The target was an acylphosphatase from Alphaproteobacteria, with the sequence: MTDEVITRHVLISGRVQGVGYRAWCRREAEERGLSGWVRNRQNGDVEAVFSGPPEAVEAIILACRKGPGWARVDDVEIISDGAPIRGPFEMRATR

The starting binder was an antibody Fv: VH: EVQLVESGGGLVQPGGSLKLSCAASGFTFSKYAMNWVRQAPGKGLEWVARIKEKLLGYDTYYADSVKDRFTISRDDSKNTAYLQMNNLKTEDTAVYYCARGDRIHGTNLDYWGQGTLVTVSS VL: QTVVTQEPSLTVSPGGTVTLTCGSSTGAVDEGHLANWVQQKPGQAPRGLIGSTSKRFSGTPARFSGSLLGGKAALTLSGVQPEDEAEYYCLLRVSPLPVFGGGTKLTVL

The predicted pose of the binder on its target:
Amino acid sequence: MTDEVITRHVLISGRVQGVGYRAWCRREAEERGLSGWVRNRQNGDVEAVFSGPPEAVEAIILACRKGPGWARVDDVEIISDGAPIRGPFEMRATR
Amino acid sequence: EVQLVESGGGLVQPGGSLKLSCAASGFTFSKYAMNWVRQAPGKGLEWVARIKEKLLGYDTYYADSVKDRFTISRDDSKNTAYLQMNNLKTEDTAVYYCARGDRIHGTNLDYWGQGTLVTVSS
Amino acid sequence: QTVVTQEPSLTVSPGGTVTLTCGSSTGAVDEGHLANWVQQKPGQAPRGLIGSTSKRFSGTPARFSGSLLGGKAALTLSGVQPEDEAEYYCLLRVSPLPVFGGGTKLTVL
């Protein structure tokens, strides 16, 4: 038996860029001990992958519905699961 | 196995109301987004409404054509989704399908019901 | 208003290969559009085939494959069977709302 790790690929839409969303997301992921990454999309979405214990992954996805104080989140969508990711949570370049 | 059964369709006059039900079985209902999709006679599919699963706060979304007239809801204790349709118009005449969003990809419509016919006619 | 565009009709011989496409008026289609493919045979309810661009749902025959091709979502049928004659709808998430294409009528001759 091993500790369960799940991975969720998430798209977040709304007024979510230029409001500190990625920095907030990294801080929340680090506080929860999650691996993965966050980035802006050129279409205006924020895209994130969260990897870690199921309870922590689900908690950060729920938190993404609100985001940082200046965000207006219109939608959070889980678009895939994925392979486990290890290491520190990263900010990635815009795609 | 996964089953979705729509009910509540019928004949109604313009300005009237109907409430559709989608009874679900064979899966943990509270973990899945649910959608309504309609098809007017001889026409293509039109997405109508979605209600997200419990984890995502039961958030609701509507096509512009039905916004403020239709309300999607769910009762997880009864494994049932609903579509309350108010101020019906003749252009709302269609077969209404419910469809399950995939647990991981809530906009993936993997299982569909057989549909229920709504006719809005004077 | 976003328009999702599909070929109105295509014809293929039994055993042949055909590719249906699905484009968006807002630009190139990518994996974030979560392209779905839905089959509907005459007089029947729709059936989900593929979601998230390329994920076959349970019960979808292996001859159906989904991909991104030239800035569009694509459904490729290899070794087409007579029972594949149907209308095929594409559904794209064009944030935040899903939008159906007009459907492709596939005729198998």
């Amino acid at each position: 038996m091993t500790d369960e790790v799940i991975t969720r690929h998430v798209l977040i839409s709304g007024r979510v860029q230029g409001v500190g969303y990625r920095a907030w997301c990294r801080r929340e992921a680090e506080e929860r001990g999650l691996s993965g990454w966050v980035r802006n999309r050129q279409n205006g979405d924020v895209e994130a992958v969260f990897s870690g214990p199921p309870e922590a992954v689900e908690a950060i996805i729920l938190a993404c519905r609100k985001g940082p104080g200046w965000a207006r989140v219109d939608d959070v969508e889980i678009i895939s699961d994925g392979a486990p990711i290890r290491g520190p949570f990263e900010m990635r370049a815009t795609r | 196995e996964v089953q979705l059964v729509e009910s509540g369709g019928g004949l109604v006059q313009p300005g009237g109301s109907l409430k559709l039900s989608c009874a679900a079985s064979g899966f943990t209902f509270s973990k899945y987004a649910m959608n309504w999709v309609r098809q007017a006679p001889g026409k293509g599919l039109e997405w109508v409404a979605r209600i997200k699963e419990k984890l995502l706060g039961y958030d609701t979304y509507y096509a512009d054509s039905v916004k403020d007239r239709f309300t999607i809801s769910r009762d997880d204790s009864k494994n049932t989704a609903y579509l309350q349709m108010n101020n019906l118009k003749t252009e709302d005449t269609a077969v209404y399908y419910c469809a399950r969003g995939d647990r991981i990809h809530g906009t993936n419509l993997d299982y569909w019901g057989q549909g229920t016919l709504v006719t809005v006619s004077s | 208003q976003t328009v999702v565009t599909q070929e109105p009709s295509l014809t293929v011989s039994p055993g042949g290969t055909v590719t249906l496409t699905c484009g968006s008026s807002t630009g190139a289609v990518d994996e974030g559009h979560l392209a779905n493919w839905v089959q509907q045979k005459p007089g029947q309810a729709p059936r989900g085939l593929i979601g998230s661009t390329s994920k076959r749902f349970s019960g979808t025959p292996a001859r159906f494959s989904g991909s991104l091709l030239g800035g569009k979502a694509a459904l490729t049928l290899s070794g087409v069977q007579p029972e594949d004659e149907a209308e095929y709808y594409c559904l794209l998430r064009v944030s935040p709302l899903p939008v159906f294409g007009g459907g492709t009528k596939l005729t198998v001759l």

The site spanned a target helix bearing Glu58, Ile61, Leu62 and Arg65, a strand running from Asp74 to Asp81, and neighbouring strands bearing Leu11, Arg41 and Asp45. Binder residues are marked HC (heavy chain) or LC (light chain), and unmarked residues belong to the target. Numbering is sequential along each chain. All structures and outcomes were computed rather than measured, with each change judged by how a structure prediction model scored the interface.

## Round 1: LC position 30

LC Asp30Gln was predicted to impair binding relative to the starting design, the first incumbent. The aspartate, in CDR-L1, had formed a salt bridge with Arg41, which a neutral amide cannot reproduce. The variant could not be placed reliably on the target.

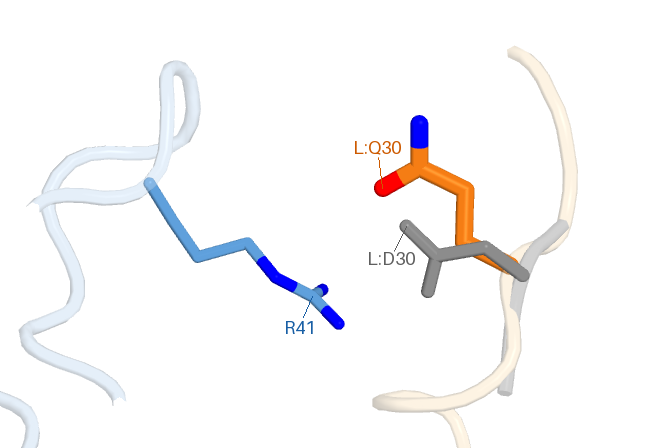
LC Asp30Gln overlaid on the earlier pose, with the old side chain gray, the new one orange and target Arg41 blue. Dashes in these pictures mark polar contacts in a single prediction; the text follows the consensus of the predictions, so the two can differ.

## Round 2: HC position 106

HC Gly106Thr left predicted binding essentially unchanged and was not retained. Threonine preserved this CDR-H3 position's backbone hydrogen bond to Glu77 and added another through its hydroxyl. LC Ser95, however, lost its bond to Ser13, perhaps offsetting the gain.

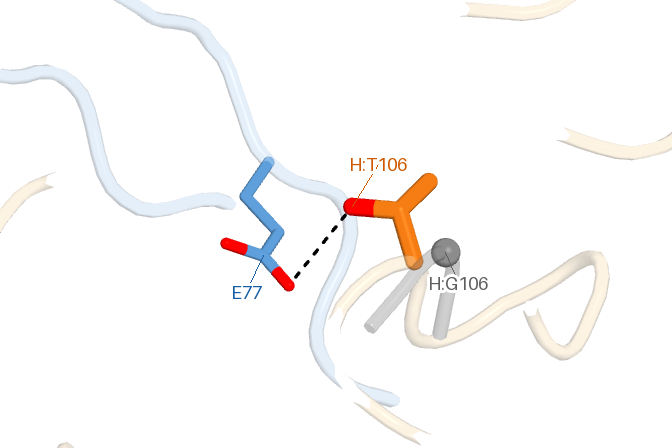
HC Gly106Thr beside target Glu77.

## Round 3: HC position 105 and LC position 96

HC His105Tyr + LC Pro96Gln was inferior by the score. The CDR-H3 histidine had rested against Ile79, and the CDR-L3 proline against Asp75. No dependable pose emerged, and the effect of the larger ring could not be separated from that of losing proline's rigidity.

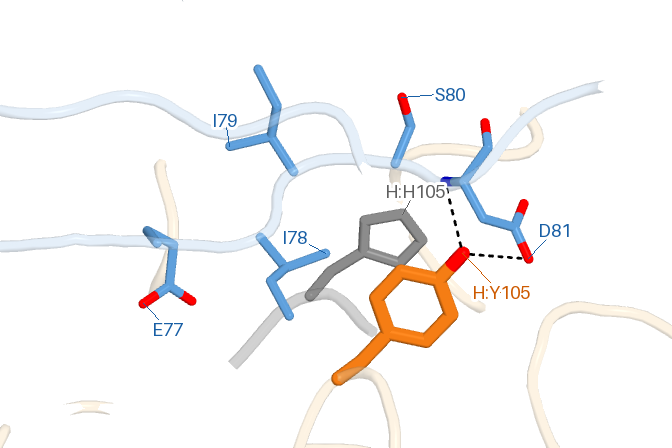
HC His105Tyr with the target strand from Glu77 to Asp81.

## Round 4: HC position 104

HC Ile104Thr scored about level with the incumbent, which stayed. In CDR-H3, isoleucine had lain against Ser80 and Asp81. The smaller, polar threonine still touched Asp81 and formed a main-chain hydrogen bond with Ser80, apparently an even exchange.

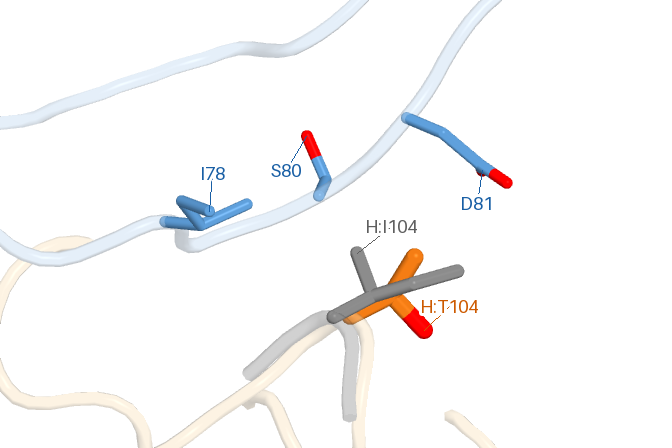
HC Ile104Thr near target Ile78, Ser80 and Asp81.

## Round 5: HC position 59

HC Asp59Gln was expected to reduce affinity. It removed the CDR-H2 carboxylate that had paired with Arg65 on the helix, and the variant's placement was uncertain. As in round 1, a polar side chain seemed a poor substitute for a charged one.

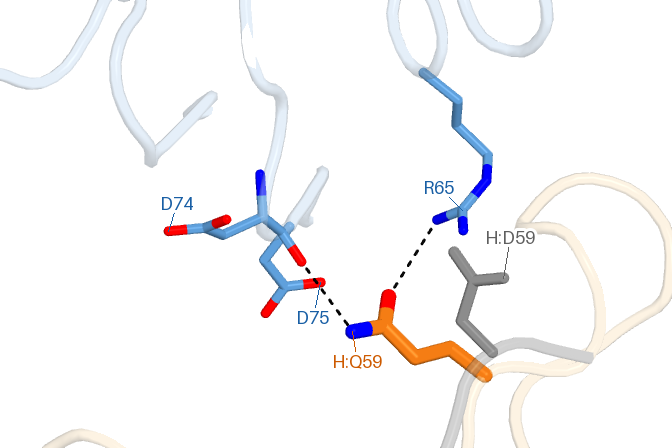
HC Asp59Gln with target Arg65, Asp74 and Asp75.

## Round 6: HC position 104

With HC Ile104Val, predicted binding was about the same, and isoleucine was kept. Where isoleucine had met Ser80 and Asp81, the shorter valine contacted Ile78, Ile79 and Ser80 and made a backbone hydrogen bond with Ile79. The position appeared to accommodate several β-branched residues.

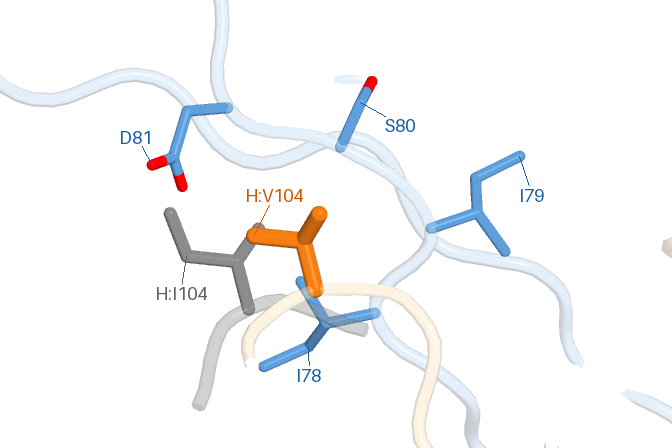
HC Ile104Val alongside target Ile78 to Asp81.

## Round 7: LC position 30

The LC Asp30Asn variant was predicted to bind worse, and no reliable complex was obtained. Asparagine has nearly the shape of aspartate but lacks its charge. Together with the glutamine result, this suggested that the salt bridge to Arg41 was what mattered here.

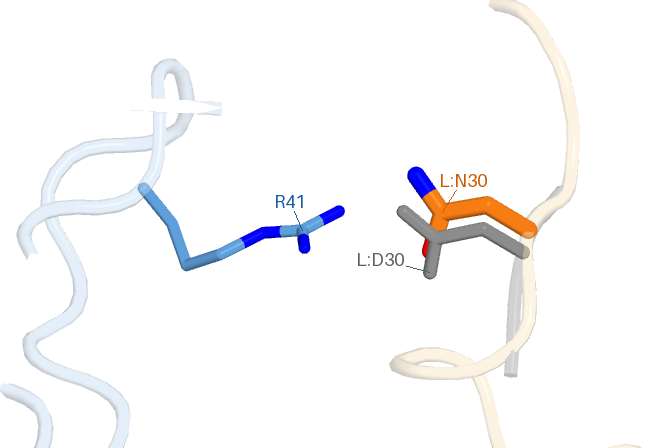
LC Asp30Asn beside target Arg41.

## Round 8: HC position 57

HC Gly57Leu was predicted to improve binding greatly, and the variant became the incumbent. Glycine in CDR-H2 had only grazed Arg65, whereas leucine settled against both Leu62 and Arg65. Covering this nonpolar part of the helix probably outweighed the loss of two hydrogen bonds, from the HC Leu56 backbone to Arg65 and from LC Ser95 to Ser13.

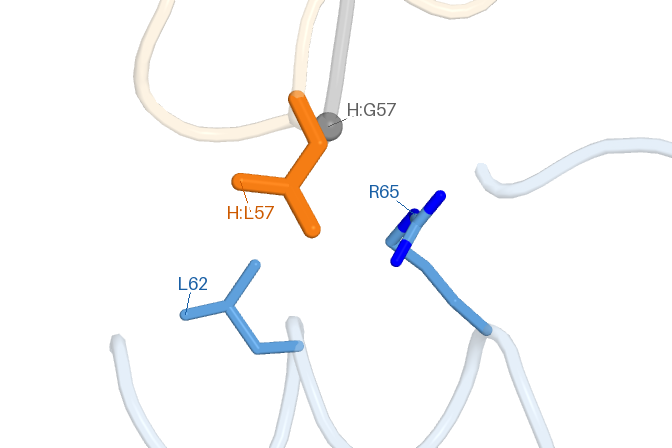
HC Gly57Leu with target Leu62 and Arg65.

## Round 9: HC position 55

HC Leu55Phe made no appreciable difference to the score and was set aside. Leucine in CDR-H2 had reached only Glu58, while the ring also covered Ile61 and Leu62. Elsewhere, LC Glu31 gained a salt bridge with target Arg95. These added contacts did not explain the flat result.

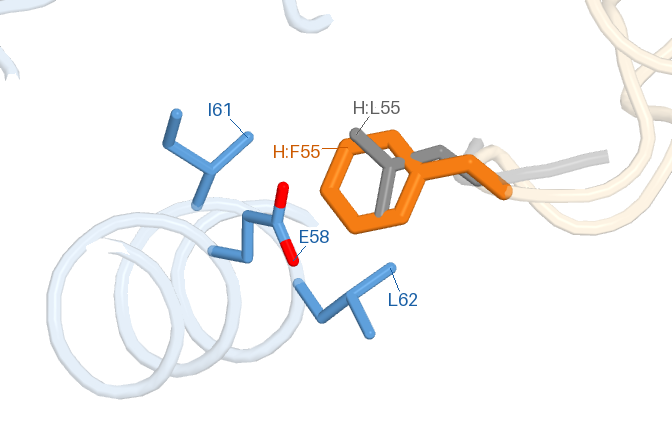
HC Leu55Phe near target Glu58, Ile61 and Leu62.

## Round 10: HC position 56

Predicted binding was reduced by HC Leu56Phe. Leucine had leaned on Arg65, but phenylalanine contacted Ile61 and Ile78 instead, and the framework residue HC Tyr61 lost its hydrogen bond to the Asp74 backbone. The bulkier ring may have disturbed the seating of CDR-H2.

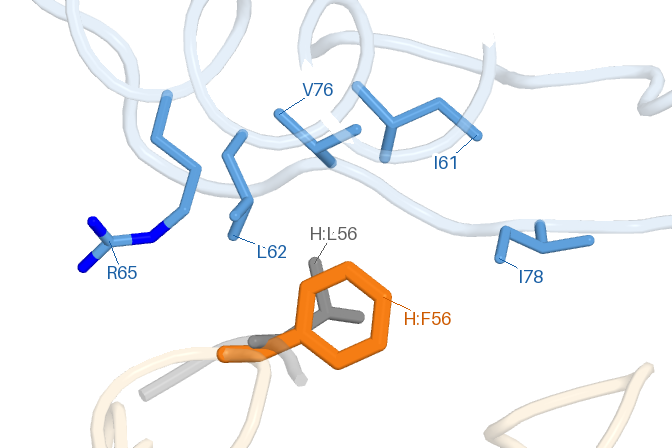
HC Leu56Phe among target Ile61, Leu62, Arg65, Val76 and Ile78.

## Round 11: HC position 105

HC His105Pro was superior by the score and was carried forward. Histidine had touched Glu77 and Ile79, of which proline kept only Glu77. HC Ile104 gained contact with Arg8, while HC Lys52 lost its salt bridge to Glu77. The contacts offered no clear explanation, although proline may have held CDR-H3 in a favorable conformation.

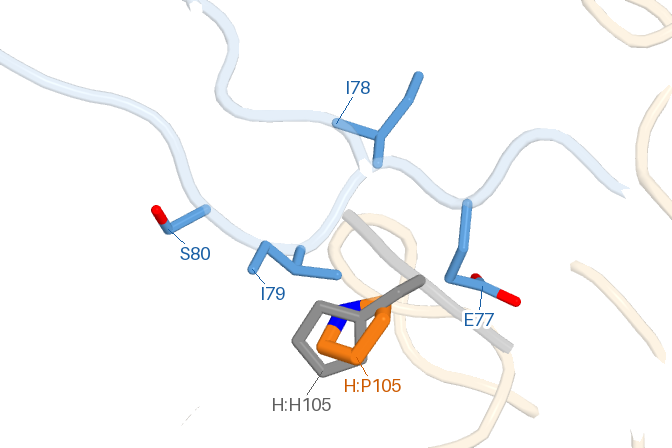
HC His105Pro alongside target Glu77 to Ser80.

## Round 12: LC position 93

LC Arg93Asp was expected to reduce affinity sharply. The CDR-L3 arginine had formed salt bridges with Asp45 and Asp75 while lying against Leu11 and Glu77. A carboxylate among these acidic residues would presumably be repelled, though the pose was too uncertain to show this.

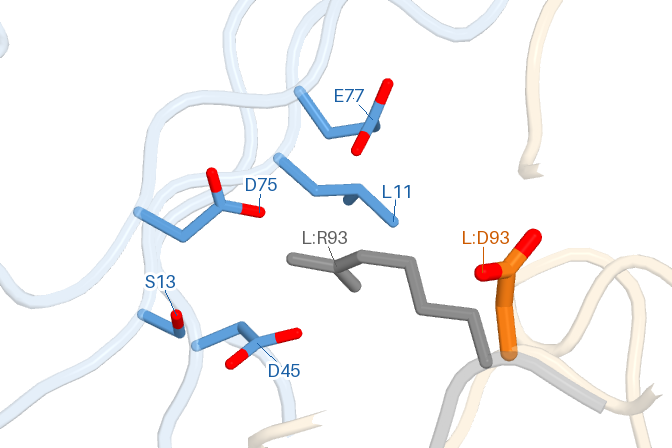
LC Arg93Asp overlaid on the earlier pose, with target Leu11, Ser13, Asp45, Asp75 and Glu77.

## Round 13: HC position 55 and LC position 32

HC Leu55Phe + LC Gly32Leu was expected to enhance affinity, and both changes entered the incumbent. Phenylalanine extended the contact with Glu58 to Ile61, Leu62 and Ile78. In CDR-L1, leucine packed against Leu11 and Arg41, which glycine had scarcely reached. HC Lys52 regained its salt bridge to Glu77, while LC Arg93 lost its contacts with Asp75 and Glu77.

Greater burial of nonpolar surface was a plausible cause. Phenylalanine alone had been neutral in an earlier background, but the LC change was never tested separately, so neither could be given sole credit.

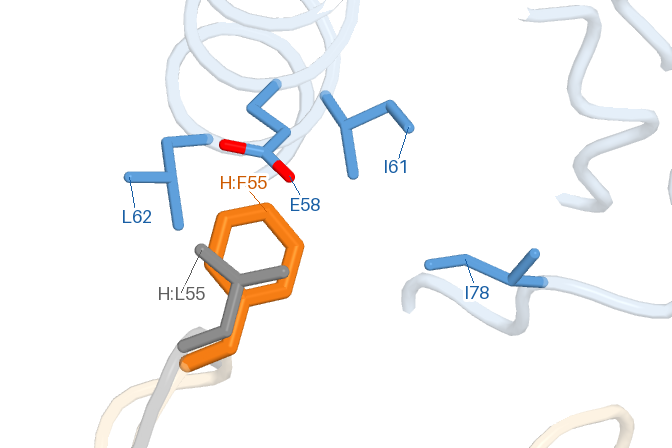
HC Leu55Phe with target Glu58, Ile61, Leu62 and Ile78.

## Round 14: LC position 93

The LC Arg93Asn variant was predicted to bind far worse. A hydrogen bond to Glu77 replaced arginine's salt bridge with Asp45 and its packing against Leu11. Contacts also disappeared between HC Lys52 and Glu77, HC Phe55 and Ile78, and HC Pro105 and Ile79. Since even a neutral replacement was costly, arginine's positive charge and reach probably mattered in themselves.

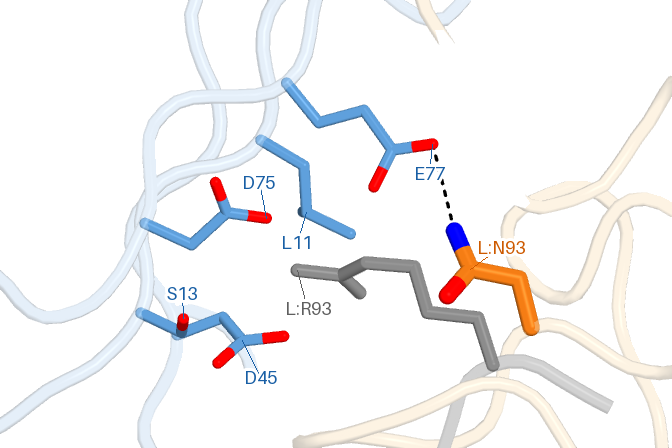
LC Arg93Asn among target Leu11, Ser13, Asp45, Asp75 and Glu77.

## Round 15: LC position 96

LC Pro96Met was comparable by the score and was not adopted. Proline had by now only brushed Ser13 and Asp75, whereas methionine lay against both and against Asp74. LC Arg93 gained bonds to Ser13 and Asp75, but HC Arg50 lost its salt bridge to Asp75 and LC Ser95 its hydrogen bond to Asp45. The polar network seemed to rearrange without net benefit.

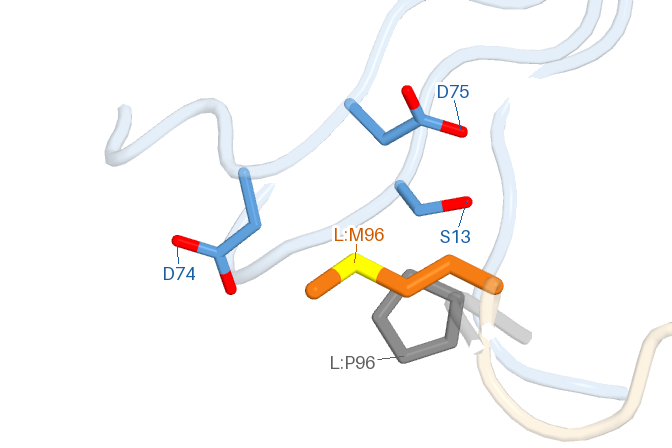
LC Pro96Met near target Ser13, Asp74 and Asp75.

## Round 16: HC positions 55 and 105

HC Phe55Leu + HC Pro105Gly was predicted to impair binding severely. Leucine retained only Glu58 of the ring's partners, and glycine hardly met Glu77 where proline had covered Glu77 and Ile79. HC Arg50 and HC Lys52 lost their salt bridges to Glu77, whose backbone partner switched from HC Gly106 to HC Thr107. HC Leu56 gained contacts with Arg65 and Val76. Reduced helix coverage and a looser CDR-H3 may both have contributed.

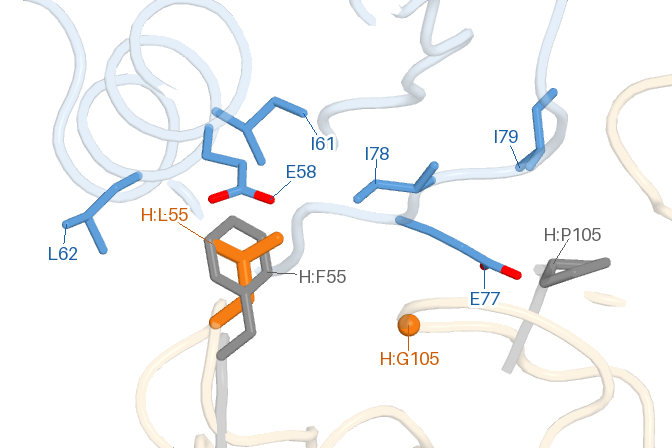
HC Phe55Leu + HC Pro105Gly with target Glu58, Ile61, Leu62 and Glu77 to Ile79.

## Round 17: HC position 103 and LC position 93

HC Arg103Phe + LC Arg93Trp was markedly inferior by the score. Neither residue at the CDR-H3 position engaged the target consistently, and tryptophan made no lasting contact in place of those with Leu11 and Asp45. The binder shifted, separating HC Ile104 from Ile79, LC Leu32 from Leu11 and LC Ser95 from Asp45. The result was consistent with the other replacements of LC Arg93, although the HC change could also have contributed.

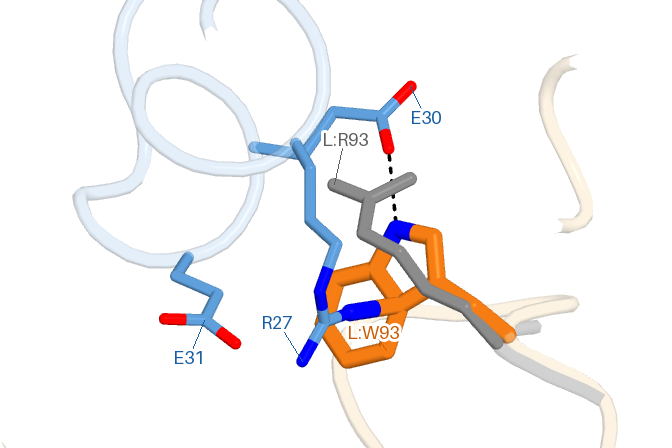
LC Arg93Trp with the old binder overlaid on the new pose, near target Arg27, Glu30 and Glu31.

## The resulting design

The best design was that of round 13, which carried HC Leu55Phe + HC Gly57Leu + HC His105Pro + LC Gly32Leu. Its interface was modelled confidently, and it was predicted to bind far better than the start.

Its sequence was: VH: EVQLVESGGGLVQPGGSLKLSCAASGFTFSKYAMNWVRQAPGKGLEWVARIKEKFLLYDTYYADSVKDRFTISRDDSKNTAYLQMNNLKTEDTAVYYCARGDRIPGTNLDYWGQGTLVTVSS VL: QTVVTQEPSLTVSPGGTVTLTCGSSTGAVDELHLANWVQQKPGQAPRGLIGSTSKRFSGTPARFSGSLLGGKAALTLSGVQPEDEAEYYCLLRVSPLPVFGGGTKLTVL

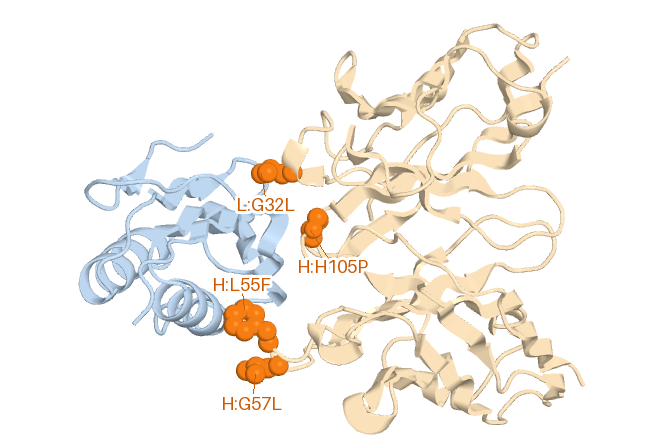
The final complex, with the target pale blue, the binder pale orange and side chains that differ from the start as orange spheres.

The predictions favored complementary charges flanked by hydrophobic packing. Basic residues met the acidic strands, with LC Arg93 at Asp45 and both HC Arg50 and HC Lys52 at Asp75 and Glu77, supported by hydrogen bonds from HC Tyr61 and the HC Gly106 backbone. Carboxylates were preferred opposite the target's arginines, LC Asp30 at Arg41 and HC Asp59 at Arg65.

Among nonpolar residues, the predictions favored HC Leu57 against the helix most clearly, along with HC Pro105 over the strand and the combination of HC Phe55 with LC Leu32. HC position 104 tolerated other β-branched residues, while extra contacts at HC position 106 or LC position 96 brought no predicted gain. By the same calculations, the changes to avoid were neutralizing either aspartate, enlarging HC Leu56 to phenylalanine, shrinking HC Phe55 and HC Pro105 together, pairing HC Tyr105 with LC Gln96 and, most consistently, replacing LC Arg93.